Scientist: The target is the anti-sigma factor antagonist from Eubacteriales: MEHVISEYSKDTLTLRVRGEIDHHSAKEVREQADRAICLYRAKEVCLDLSKVEFMDSSGLGLILGRHAKAAELGGRLTVLNPSARVERILTLAGTERLIPIRREKGGEKPKAAKHISQKGRL

The starting nanobody is: QVQLQESGGGLVQSGGSLRLSCAASRNSGPILTMGWYRQAPGNQRELVASITLFGIIKYVDSVKGRFTISRDIAENTVYLQMNSLNPEDTAVYYCKGLVLLTSGLEDYWGKGTQVTVSS

Predicted complex (target, then binder):
């Protein structure tokens, strides 16, 4: 069964994971993701978790490994749209230190402005 | 199910060094956070240092600059290098791991290892 749906456009590879990321599925998810990462070698690799309802420690290892794989090939990994439960797990793991977590909530994407306007808040 | 095994404690003179190790059982998978706590007689157990899976590190102020936590993720092992020890560091040191199980988040503790710093 296909666990990862790949979409590539404008040097961004989006990997849409579906179902559970656990001990039973992690190997197949890893292999499908790595095939796409190695094929496209995109500068931006987005791991979209919006369809992932459950994740255990196998999922954490998968994310860490895909971060390393993307970096090895000159890209970087971002996690998109985790559920609140998954996001809490990622936060407890300290994922944001190495891997950005973003939500793309439809529609109102008015600004990257907050990222640009770092007005001496240092 | 997860088992944590500390080692490296002992008796050392003031100014000396010790290195603690804590290994988690092989089948635990990646552990979200590992860390060291200590408890001196008559005191509550307090955090000494922790490190998350992705490398966020915390220290209690009294050990900053003297202690270094590090982690080998592949071996599920955390280390605490303790330099410039003084008698106030005397305590039982416990390893802790925050583990994500199918049933949810669980804390696991080692049995502790004694560190004694003589003047």
């Amino acid at each position: 069964m296909e666990h990862v749906i790949s979409e590539y456009s404008k040097d961004t590879l989006t990997l849409r994971v579906r179902g559970e990321i656990d001990h039973h599925s992690a190997k197949e998810v890893r292999e499908q993701a790595d095939r796409a990462i190695c094929l496209y070698r995109a500068k931006e690799v987005c791991l979209d978790l919006s369809k992932v309802e459950f994740m255990d420690s196998s999922g954490l290892g998968l994310i860490l490994g895909r971060h390393a794989k993307a970096a090895e090939l000159g890209g970087r990994l971002t996690v998109l749209n985790p559920s609140a439960r998954v996001e809490r797990i990622l936060t407890l793991a300290g994922t944001e230190r190495l891997i950005p977590i973003r939500r793309e909530k439809g529609g109102e994407k008015p600004k990257a402005a907050k990222h640009i306007s770092q007005k001496g808040r240092l | 199910q997860v088992q944590l095994q500390e080692s490296g404690g002992g008796l050392v003179q003031s100014g000396g060094s010790l290195r603690l190790s804590c290994a988690a059982s092989r089948n635990s998978g990646p552990i979200l956070t590992m860390g060291w706590y200590r408890q001196a007689p008559g005191n509550q157990r307090e955090l000494v240092a922790s490190i998350t899976l992705f490398g966020i590190i915390k220290y209690v102020d009294s050990v900053k600059g003297r202690f270094t936590i590090s982690r080998d993720i592949a071996e599920n092992t955390v280390y605490l290098q303790m330099n410039s020890l003084n008698p106030e560091d005397t305590a039982v040191y416990y390893c802790k791991g925050l583990v994500l199980l199918t049933s949810g988040l669980e804390d696991y503790w080692g049995k502790g290892t004694q560190v004694t710093v003589s003047s």

All structures and effects here come from computation rather than experiment.

What happens with P30A in the binder's CDR1 and T52V in its CDR2?

Colleague: That mutant ranks lower than the starting sequence, which remains the parent. Ala30 still meets target Ser57, but valine lacks the hydroxyl Thr52 uses to hydrogen-bond to the backbone of target Ala93. Binder Leu53 also loses its backbone bond to Ala93. These losses may explain the drop, though neither swap is isolated.

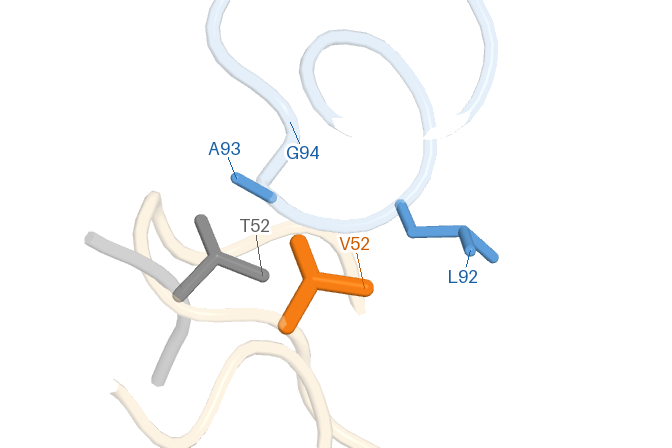
T52V beside target Leu92, Ala93 and Gly94, with the old side chain gray, the new one orange and target residues blue. Dashes in these pictures mark polar contacts in a single prediction; a bond that most other predictions lack is treated as absent in the text.

Scientist: What about I56V in CDR2?

Colleague: The predicted effect is about neutral, so the parent sequence stays. Valine is one carbon smaller, yet still reaches target Gly94 and Arg97.

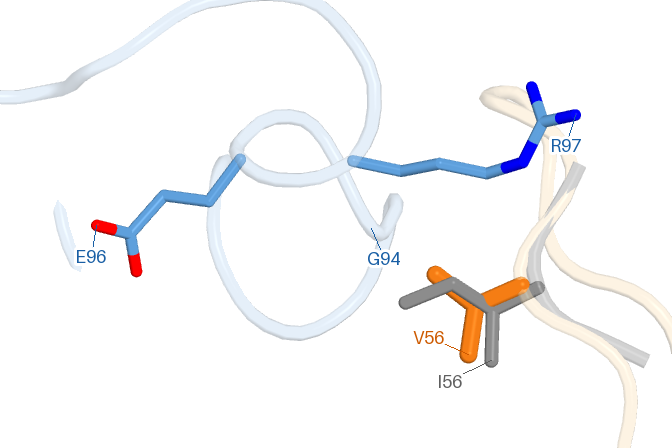
I56V with target Gly94, Glu96 and Arg97.

Scientist: And S28R in CDR1 with L105Y in CDR3?

Colleague: It ranks about level and isn't kept. Ser28 only grazes target Ser57, and Arg28 finds no lasting partner. The larger Tyr105 adds target Arg88 and Ile89 to leucine's contact with Leu92, but binder Leu32 and Leu53 let go of target Leu60, perhaps offsetting that gain.

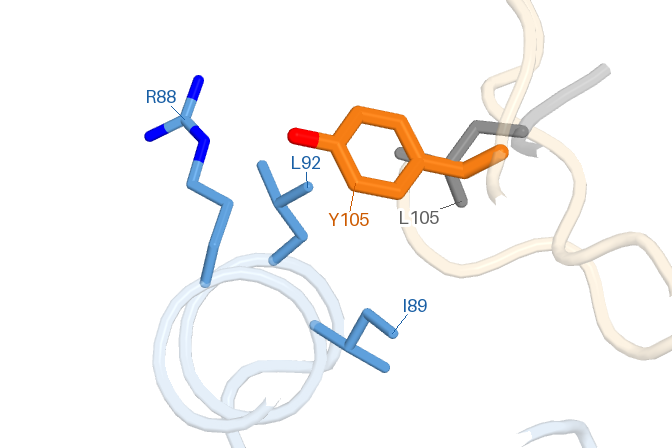
L105Y with target Arg88, Ile89 and Leu92.

Scientist: What does F54A in CDR2 do?

Colleague: It is predicted to impair binding severely, so the parent sequence stands. The binder's Phe54 lies against target Leu64, Ala93, Gly94, Thr95, Leu98 and Ile99, and with alanine no reliable complex emerges. In this parent, the ring's hydrophobic contacts seem to help hold the binder in place.

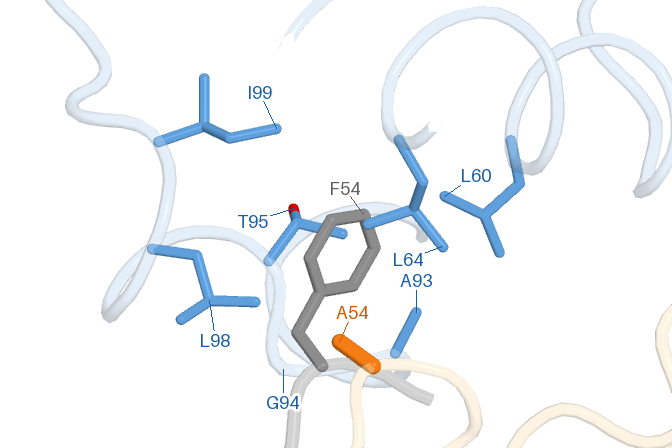
F54A amid target Leu60, Leu64, Ala93, Gly94, Thr95, Leu98 and Ile99.

Scientist: How does P30A fare alone?

Colleague: This mutant ranks higher and becomes the parent sequence. Alanine touches target Ser57 as proline does, but contacts shift elsewhere. Binder Leu32, Thr52 and Leu98 pick up target Ile89, Gly94 and Leu92, respectively, while contacts with target Leu60 and Leu98 are lost. Removing proline's rigid ring may let the loop settle differently. This also points to T52V as the liability in the first mutant.

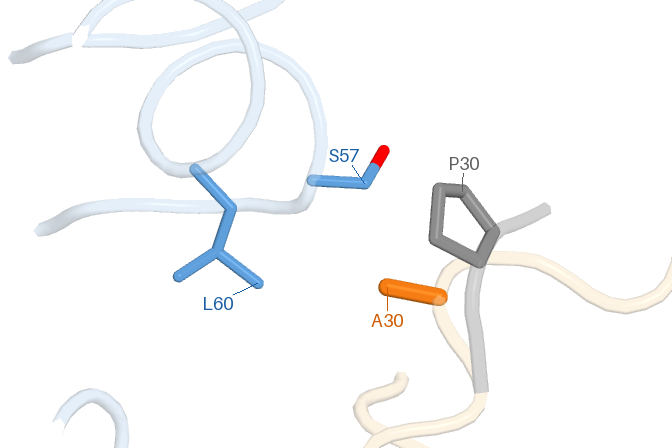
P30A near target Ser57 and Leu60, with the old binder laid onto the new pose.

Scientist: Suppose L32V in CDR1 comes with L53I and F54I in CDR2.

Colleague: The predicted effect is strongly negative, and none is kept. In the parent, Leu32 touches target Ile89, Leu92 and Ala93, while binder Leu53 and Phe54 both form backbone hydrogen bonds with Ala93. The mutant can't be placed with confidence. All three replacements are hydrophobic but branch close to the backbone, so shape may be the problem.

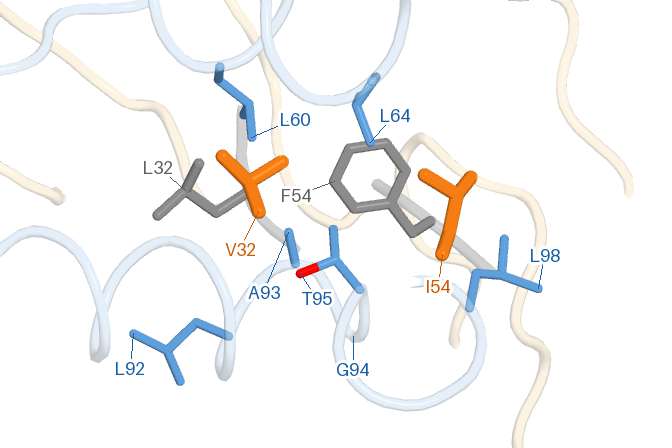
F54I and L32V with target residues including Leu64, Leu92 and Ala93.

Scientist: What about T52P in CDR2?

Colleague: It ranks far lower, so threonine stays. Proline has no hydroxyl to bond to target Ala93, and only brushes the stretch from Leu92 to Gly94. Binder Phe54 also loses its packing against target Ala93 and Gly94 and its backbone bond to Arg97, suggesting that the disturbance spreads along the loop.

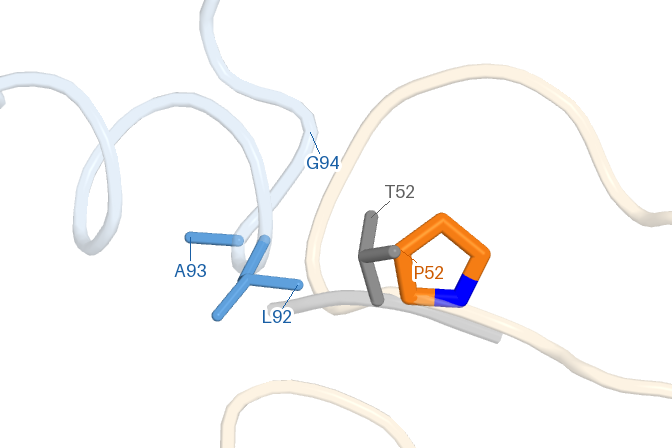
T52P beside target Leu92, Ala93 and Gly94.

Scientist: And L32E, I56T and L98F, one swap in each CDR?

Colleague: Together they are predicted to impair binding greatly and are discarded. No dependable bound arrangement appears. In the parent, binder Leu32 and Leu98 share target Leu92, and Ile56 meets target Gly94 and Arg97. Burying glutamate's charge on a nonpolar patch is plausibly costly, but the polar threonine or bulky phenylalanine could contribute.

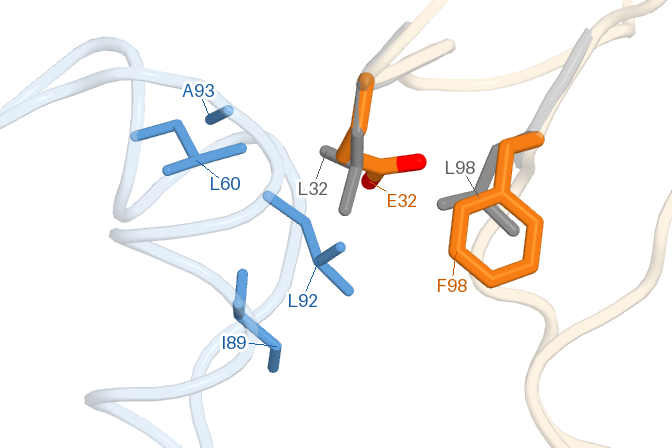
L32E and L98F laid onto the earlier design's pose, near target Leu60, Ile89, Leu92 and Ala93.

Scientist: What if F54A and I56V are combined?

Colleague: The ranking is essentially unchanged, and the parent sequence stays. Ala54 gives up target Leu64 and the bond to Arg97, but keeps the backbone bond to Ala93 and contact with Gly94 and Thr95. Val56 retains only target Gly94. So the ring is dispensable here, unlike in the starting sequence. Ala30, Val56 or both may make the difference, though the contacts don't show how.

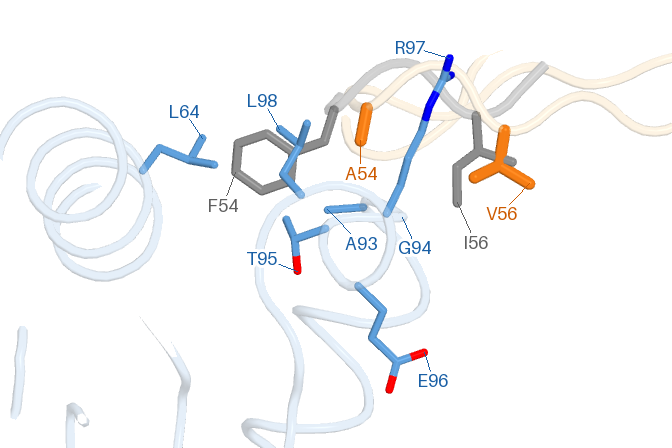
F54A and I56V with target Leu64 and the stretch from Ala93 to Leu98.

Scientist: How about F54A with S28D and G29N in CDR1?

Colleague: The predicted effect is positive, and all three enter the parent sequence. Ala54 again holds target Ala93, Gly94 and Thr95. Binder positions 28 and 29, previously without stable contacts, now skim target Ser57. Binder Ala30 trades its packing on that serine for a backbone hydrogen bond, and Leu100 in CDR3 gains one too, although Leu105 loses target Arg88. The new bonds may underlie the gain, but no single swap can take the credit.

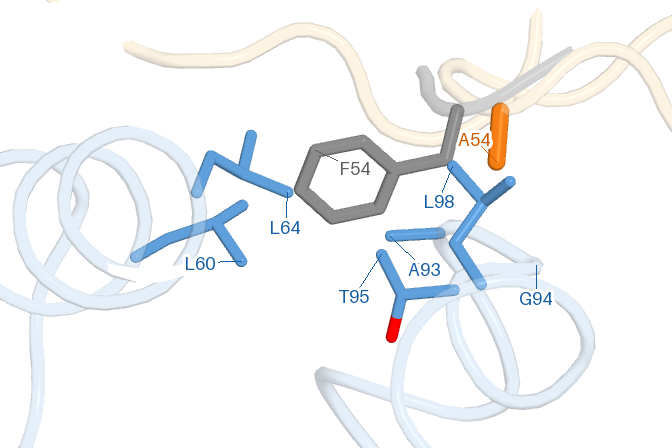
F54A among target Leu60, Leu64, Ala93, Gly94, Thr95 and Leu98.

Scientist: What do A30D and L32I do in CDR1?

Colleague: That mutant ranks much lower and is dropped. The parent's Ala30 bonds to target Ser57 and its Leu32 rests on target Ile89, Leu92 and Ala93, whereas the mutant has no trustworthy placement. Either the added charge or isoleucine's different branching might spoil the fit.

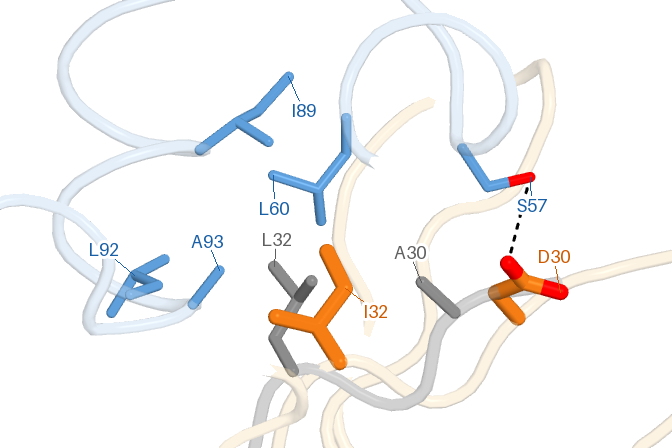
L32I and A30D with target Ser57, Leu60, Ile89, Leu92 and Ala93.

Scientist: And L32I together with T52I and L98S?

Colleague: The predicted effect is heavily negative, so the parent is retained. No convincing complex forms in the model. Ile52 cannot supply threonine's hydrogen bond to target Ala93, Ser98 offers target Leu92 little hydrophobic surface, and Ile32 reshapes a side chain touching both. Any of these could be responsible.

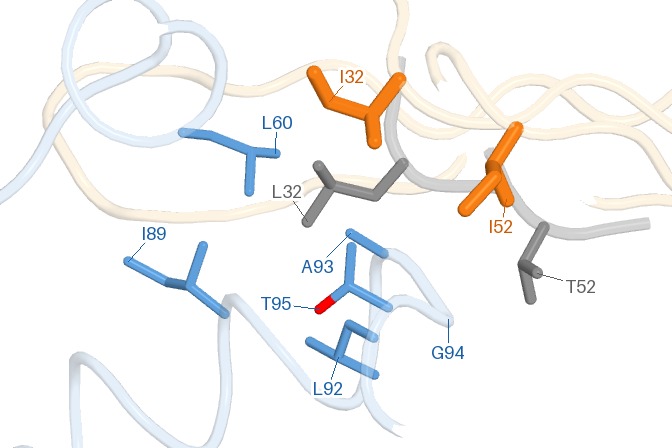
L32I and T52I near target Leu60, Ile89 and Leu92 through Thr95.

Scientist: What about A30H, L53T and, in CDR3, G104S?

Colleague: This set is predicted to impair binding sharply and isn't carried forward. In the parent, Ala30 bonds to target Ser57, Leu53 sits against target Ala93, and Gly104 grazes target Arg85. The mutant's position is too uncertain to show whether histidine's bulk, threonine's polarity or the loss of glycine's flexibility matters most.

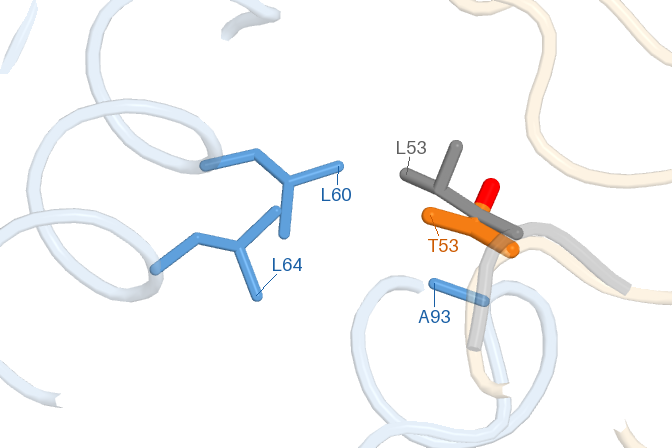
L53T laid onto the earlier design's pose, near target Leu60, Leu64 and Ala93.

Scientist: How does T52P behave in the current parent sequence?

Colleague: It ranks lower, and Thr52 stays. The hydrogen bond to target Ala93 again gives way to glancing contacts, and binder Ala54 loses target Gly94. As with valine, the missing hydroxyl is a likely cause.

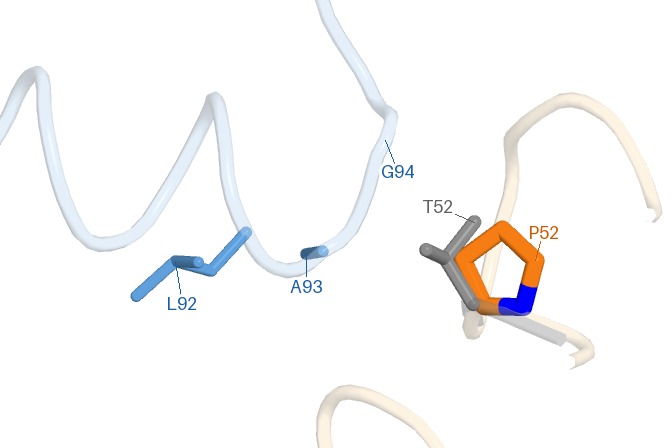
T52P with target Leu92, Ala93 and Gly94.

Scientist: What happens with T33I in CDR1 plus I56V?

Colleague: The pair is predicted to improve binding, giving a new parent sequence. Thr33 hydrogen-bonds to the backbone of target Leu92, while Ile33 packs against that leucine instead. Val56 keeps target Gly94 and Arg97. Since I56V alone is neutral in the starting sequence, the hydrophobic contact at 33 is a plausible explanation, but T33I isn't tested separately.

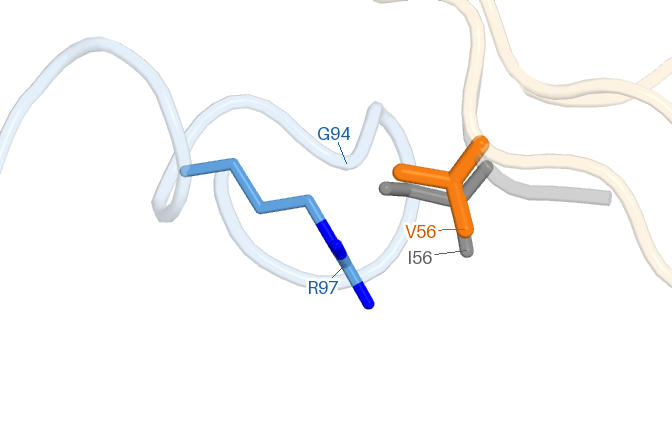
I56V beside target Gly94 and Arg97.

Scientist: And L32Q in CDR1?

Colleague: It ranks far below the parent, so leucine stays. Leu32 covers target Leu92 and Ala93, and with glutamine the binder finds no credible docking position. A polar amide probably suits that nonpolar surface poorly, and here the single swap is enough to cause the drop.

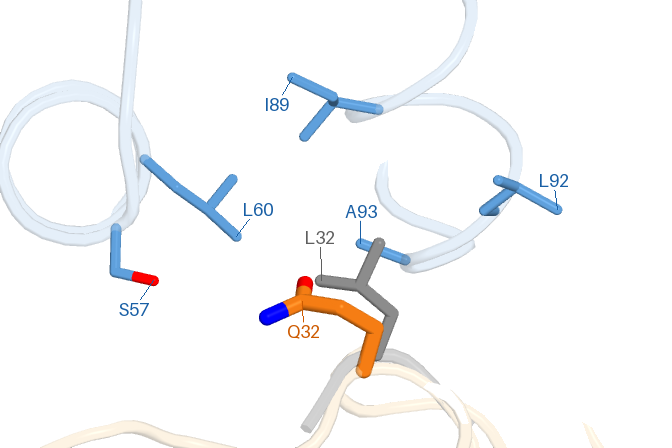
L32Q laid onto the earlier design's pose, near target Ser57, Leu60, Ile89, Leu92 and Ala93.

Scientist: Which design is best overall?

Colleague: The one carrying S28D, G29N, P30A, T33I, F54A and I56V. It ranks far higher than the start, and its interface is predicted with confidence.

Its sequence is: QVQLQESGGGLVQSGGSLRLSCAASRNDNAILIMGWYRQAPGNQRELVASITLAGVIKYVDSVKGRFTISRDIAENTVYLQMNSLNPEDTAVYYCKGLVLLTSGLEDYWGKGTQVTVSS

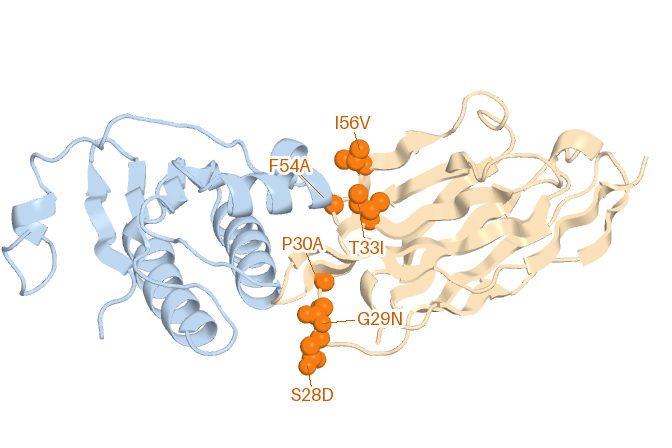
The whole final complex, with the target pale blue, the binder pale orange and side chains that differ from the start as orange spheres.

Scientist: So what does this target want from a binder?

Colleague: The predictions favor hydrophobic side chains around target Leu92 and Ala93, supplied by binder Leu32, Ile33, Leu53, Leu98 and Leu105. They also favor hydrogen bonds to the backbone of target Ala93, from the hydroxyl of Thr52 and the backbone of binder position 54. Target Ser57 bonds to the backbones of binder Ala30 and Leu100, with alanine preferred over proline at 30. Either valine or isoleucine at binder position 56 covers target Gly94 and Arg97.

They disfavor a polar residue at binder position 32 and losing the hydroxyl at 52. Valine or isoleucine at 32, and aspartate or histidine at 30, are suspect too, though they appear only alongside other swaps. Alanine at 54 depends on its surroundings: it fits the later designs, which carry Ala30, but is best avoided as a lone swap in the starting sequence.